# Designing a minibinder for a Tsukamurella lytic transglycosylase domain

The binder covers a patch of helices and proline-rich loops, mixing nonpolar and charged side chains, on a lytic transglycosylase domain-containing protein from Tsukamurella.

Target: MNKSSCALVASLLALGMSGTSFAAHADPNPAASAVPAIPAEYRAPLSEAGKTCPQVDAPLVAGILSAETGFRTDLTPPSGAVSVGNIPPMMWAKFAKPGEQPSDPAAGTHVTARYLCSVAADVEKISAGTSAEGKTALLVTAFSAGSTFATRLRDGSALADTSTPAILTETAAYTAKVLSARDEYKKQGI

Starting binder, 63 residues: MMTREEKREAIFALKKQKNRLYAKRVDAPDFDQELYERVVKELDELMNDPEIKEAIKELQKLA

All structures and binding effects here are computed, not measured, and may be mistaken. Each mutant is built on and compared with the reference, the best design so far. Mutated positions belong to the binder, and the residues they touch belong to the target.

## Mutant 1

Q: Binder K18, in helix 1, rests on target P78. Does predicted binding rise after K to R at position 18?

A: Yes, it rises, making this the reference. R18 keeps that contact, and binder N19 trades packing for a hydrogen bond with target S79. Arginine's flat tip may suit the proline ring.

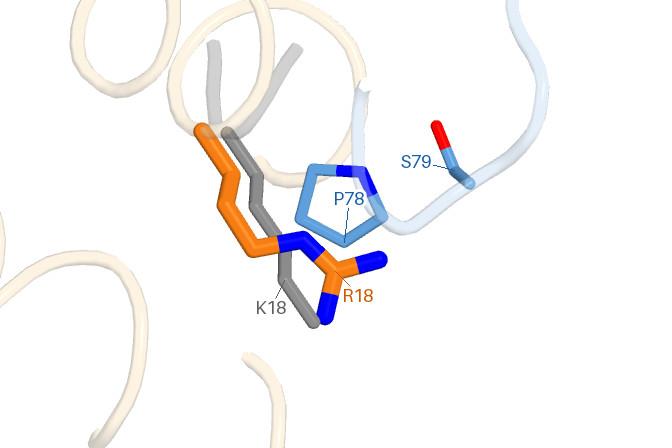
K to R at position 18 near target P78 and S79, with old side chains gray, new ones orange and target residues blue. Only one of the repeated predictions is pictured each time, with dashes for its possible hydrogen bonds; the text follows the consensus of the predictions, so the two can differ.

## Mutant 2

Q: Helix 1 takes Q to H at position 17, N to G at 19 and Y to F at 22. Q17 hydrogen-bonds to target I167, E170 and T171, N19 bonds to S79 and N86, and Y22 lies against P77 and P78. Is predicted binding better, worse or tied?

A: Far worse, with no reliable placement on the target. Glycine may loosen the helix, but no mutation is isolated.

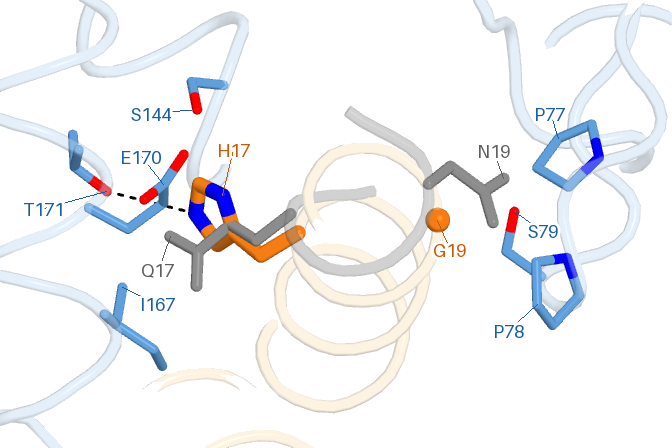
Q to H at 17 and N to G at 19, near target S79 and E170.

## Mutant 3

Q: Take Q to A at position 17, R to S at 20 and Y to F at 22. Between those same Q17 and Y22 contacts, helix 1's R20 forms salt bridges with target E68 and E170, hydrogen-bonds to S144 and leans on Y174. What is the predicted effect?

A: Strongly negative, and docking becomes uncertain. Serine cannot replace the salt bridges, a plausible cause.

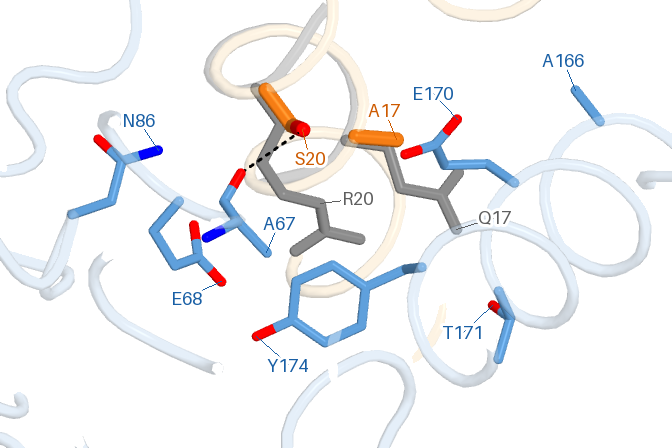
R to S at 20 and Q to A at 17, near target E68 and E170.

## Mutant 4

Q: How does predicted binding shift with Q to H at position 17, Y to L at 22 and Y to V at 36? Q17 bonds around target E170, Y22 covers P77 and P78, and Y36, in helix 2, grazes P78.

A: Sharply downward, without a dependable bound structure. Losing both rings may leave the prolines poorly covered.

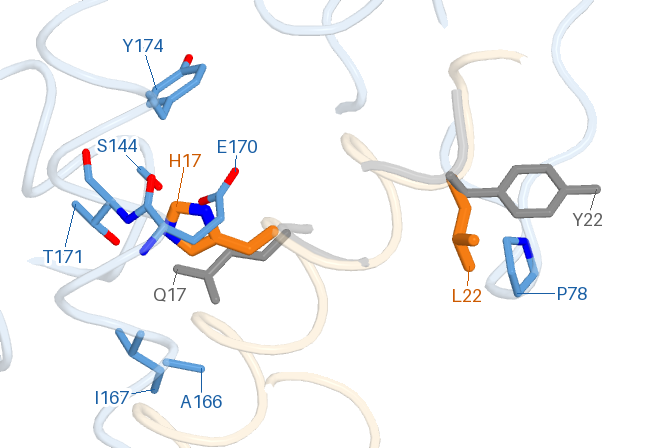
Q to H at 17 and Y to L at 22, overlaid on the earlier pose near target P78 and E170.

## Mutant 5

Q: This mutant has A to E at position 13 and R to Y at 20. A13, in helix 1, nestles against target A145 and I167, while R20 bridges E68 and E170. Would dropping it mean missing a better predicted binder?

A: No, predicted binding declines steeply and placement is unclear. Crowding a nonpolar spot with glutamate or losing arginine's charge could be responsible.

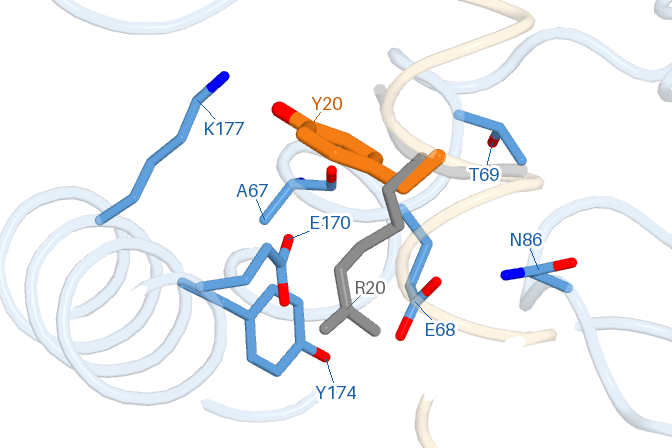
R to Y at 20, overlaid on the earlier pose near target E68 and E170.

## Mutant 6

Q: In helix 2, R38 brushes target A166, while E42 lies along T164 to A166 and hydrogen-bonds to A166's backbone. Is R to F at position 38 with E to S at 42 a predicted downgrade?

A: Yes, a large one, with no trustworthy complex. Serine may be too short to keep E42's contacts.

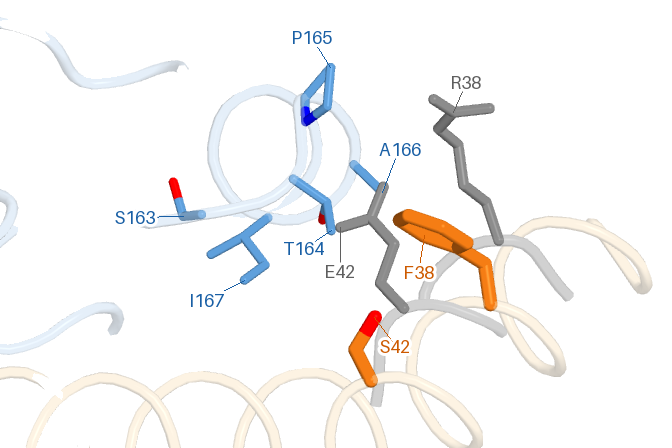
E to S at 42 and R to F at 38, near target T164 and A166.

## Mutant 7

Q: Does predicted binding rise after F to M at position 12, K to S at 16 and L to H at 35? F12 touches target P88 and M91, K16 pairs with E68 and contacts N86, P88 and S144, and helix 2's L35 meets T169 and E170.

A: No, it falls a long way, and no convincing arrangement emerges. Several contacts change together, obscuring the cause.

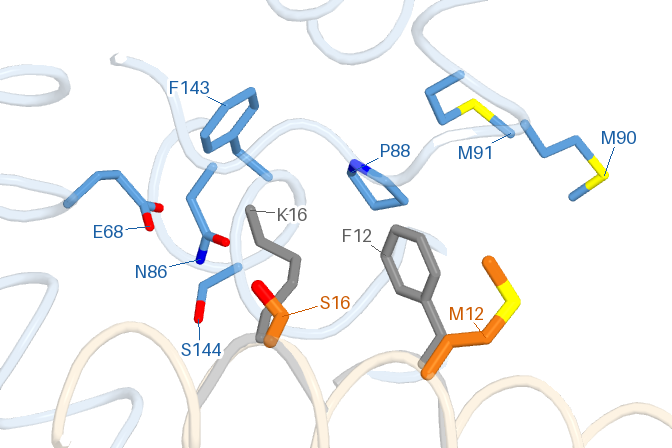
K to S at 16 and F to M at 12, overlaid on the earlier pose near target E68 and P88.

## Mutant 8

Q: Consider Q to A at position 17, N to D at 19 and K to A at 24. Q17 bonds around target E170, N19 bonds to S79 and N86, and K24 sits near the like-charged K177. Is predicted binding better, worse or tied?

A: Better, and all three carry forward. A17 still touches E170, and D19 bonds to both the side chain and backbone of S79. That grip or relief of repulsion may help. Q17's hydrogen bonds appear dispensable here.

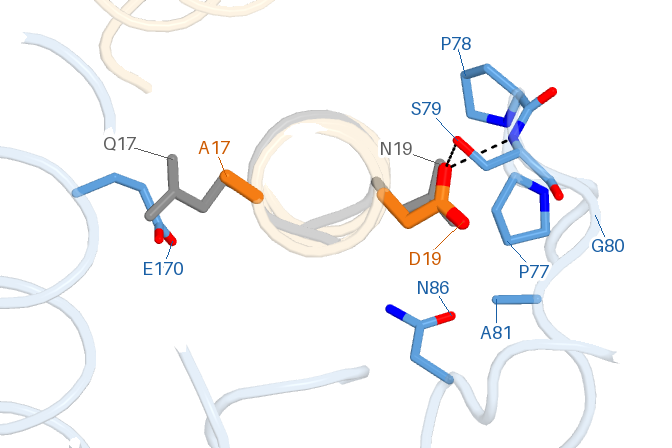
N to D at 19 and Q to A at 17, near target S79 and E170.

## Mutant 9

Q: Y22 now lies against target T76, P77 and P78. What is the predicted effect of Y to W at position 22?

A: About neutral, so the reference stays. W22 covers both prolines and hydrogen-bonds to T76's backbone. Either ring seems adequate.

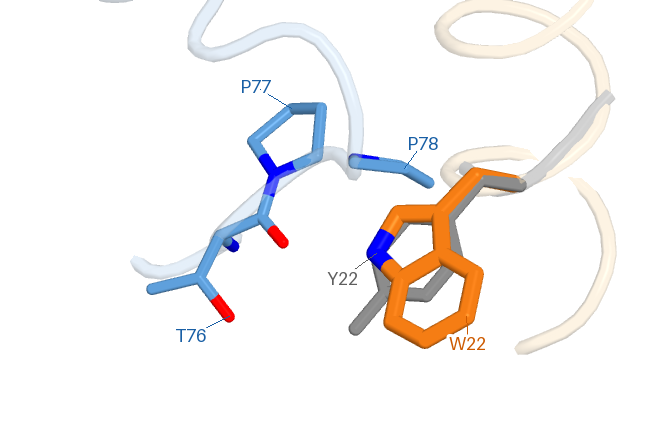
Y to W at 22, beside target T76, P77 and P78.

## Mutant 10

Q: How does predicted binding shift with R to L at position 20, D to T at 27 and E to Q at 42? R20 bridges target E68 and E170, loop residue D27 skims R72, and E42 bonds to T164 and A166.

A: Far downward, leaving the binder's position uncertain. Leucine cannot pair with glutamates, though the other mutations may contribute.

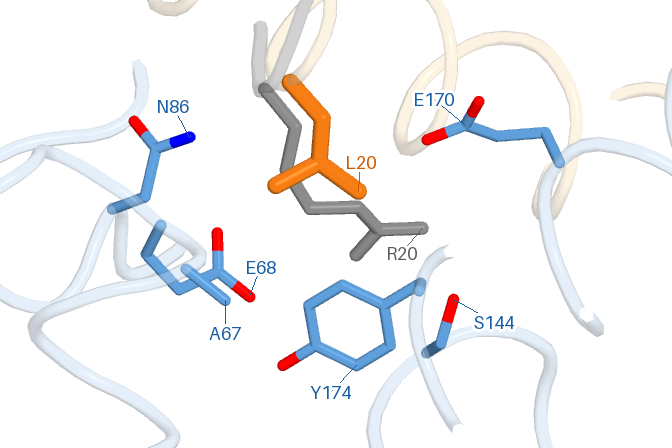
R to L at 20, near target E68 and E170.

## Mutant 11

Q: R to H at position 20 changes only the residue bridging target E68 and E170. Would dropping this mutant forfeit a better predicted binder?

A: No, predicted binding drops heavily, with no credible docking. Histidine is shorter and mostly uncharged, so arginine's reach and charge probably matter, consistent with the serine, tyrosine and leucine results.

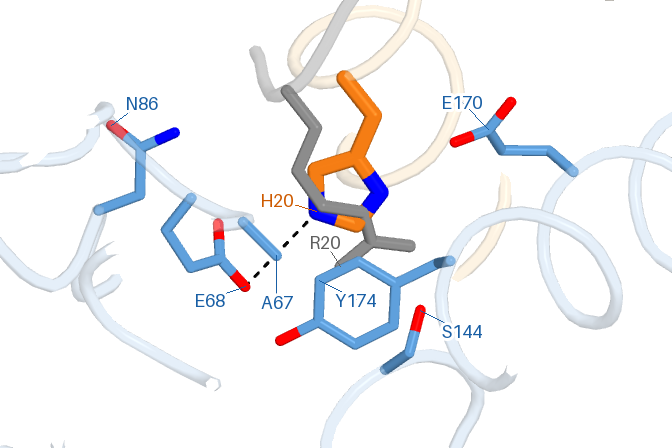
R to H at 20, near target E68, S144 and E170.

## Mutant 12

Q: Is I to V at position 11, A to I at 23 and Q to G at 60 a predicted downgrade? A23, in helix 1, only grazes target E68, T69, L75 and N86. I11 and helix 3's Q60 make no lasting contact.

A: No, an upgrade and the new reference. I23 settles against T69 and L75, while V11 and G60 stay off the target. Filling that gap is a likely, though unisolated, explanation.

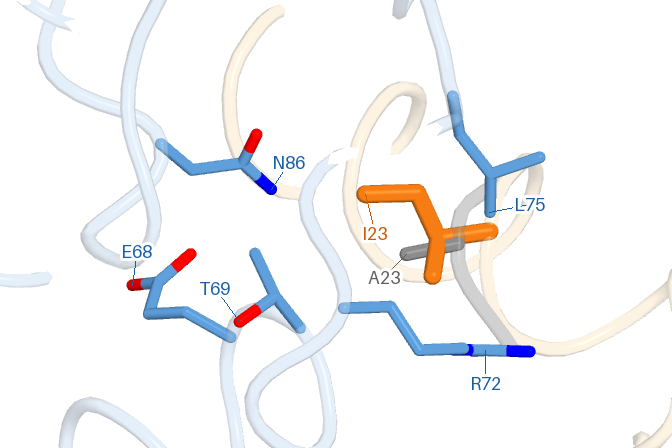
A to I at 23, near target T69 and L75.

## Mutant 13

Q: Does predicted binding rise after E to Q at position 6, A to K at 24 and V to S at 39? E6 brushes target T148 and R152, A24 has no stable contact, and helix 2's V39 skims A166.

A: No, it falls sharply, and placement is unreliable. Repulsion from target K177 may return, but earlier references tolerated K24, so these contacts leave the large loss unexplained.

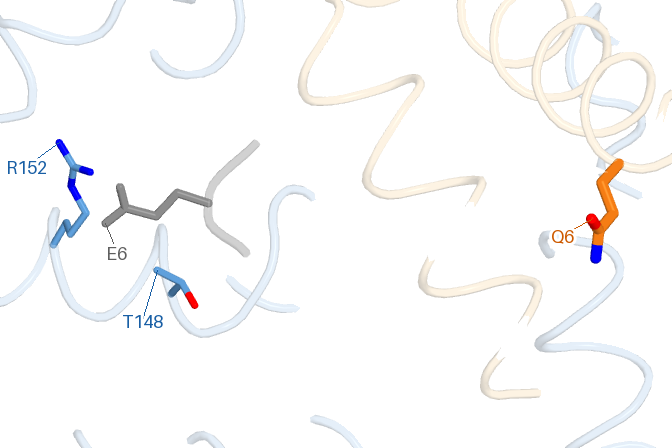
E to Q at 6, overlaid on the earlier pose near target T148 and R152.

## Mutant 14

Q: R8, in helix 1, has no lasting target contact, and R38 grazes P165, A166 and T169. With R to I at position 8 and R to Q at 38, is predicted binding better, worse or tied?

A: Better, and both carry forward. Q38 rests on A166, while I8 stays clear. Binder E9 gains contacts with target A145 and S147, and binder F12 moves from P88 to M90. The helices may seat more snugly.

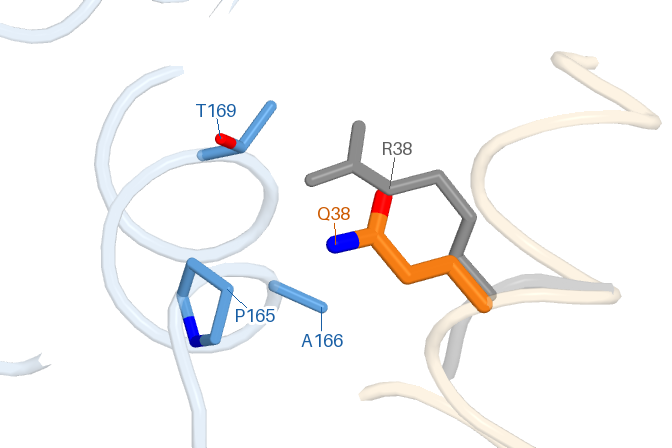
R to Q at 38, near target P165, A166 and T169.

## Mutant 15

Q: E6 now rests on target T148. What is the predicted effect of E to D at position 6?

A: Roughly neutral, leaving the reference unchanged. D6 forms a salt bridge with R152, perhaps offset by lost packing, including binder E9's against target A145.

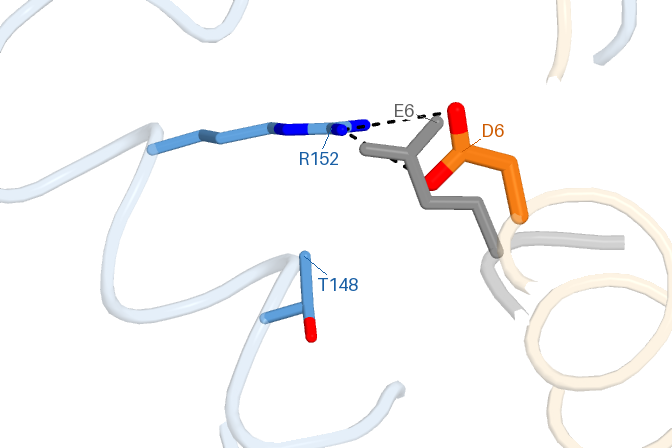
E to D at 6, near target T148 and R152.

## Mutant 16

Q: How does predicted binding shift with R to K at position 18, I to A at 23 and Q to R at 38? The current residues touch target P78, L75 and A166, respectively.

A: Downward. K18 keeps P78, but A23 and R38 only graze the target, and binder D19 loses one bond to S79. Looser packing probably contributes.

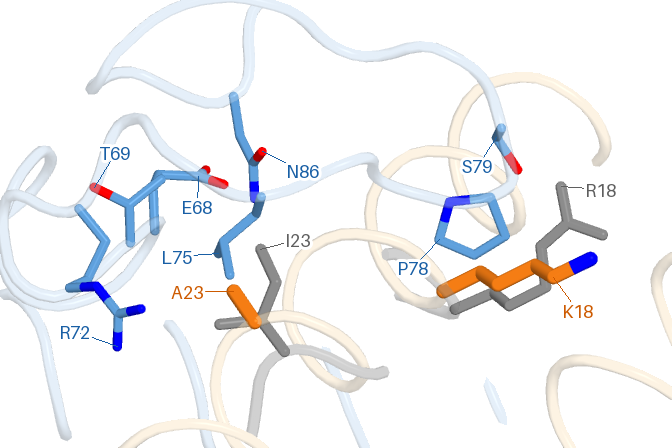
I to A at 23 and R to K at 18, near target L75 and P78.

## What this target wants

Mutant 14 is the best overall, with a confidently modelled interface and far better predicted binding than the start.

Final binder: MMTREEKIEAVFALKKARDRLYIARVDAPDFDQELYEQVVKELDELMNDPEIKEAIKELGKLA

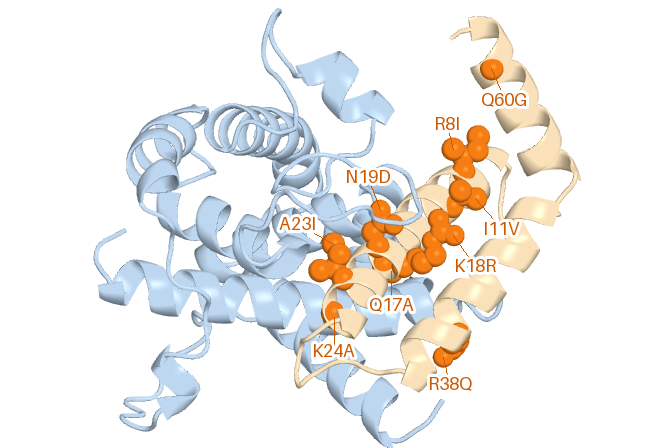
The final complex, target pale blue and binder pale orange, with side chains changed from the start as orange spheres.

The predictions most clearly favor arginine at binder position 20, between target E68 and E170. Along the target's proline-rich loop, they favor arginine at 18 and tyrosine or tryptophan at 22.

Combined mutations give less certain support for small A17, D19 bonding to target S79, nonpolar I23 against target L75, uncharged A24 and polar Q38. Binder E9, F12, A13, K16, L35 and E42 also carry the modelled interface, supplying hydrogen bonds and close packing, though none is tested alone.

Above all, the predictions argue against replacing R20. More tentatively, they disfavor glycine at 19, charge at 13, and shortening K16, I23 or E42.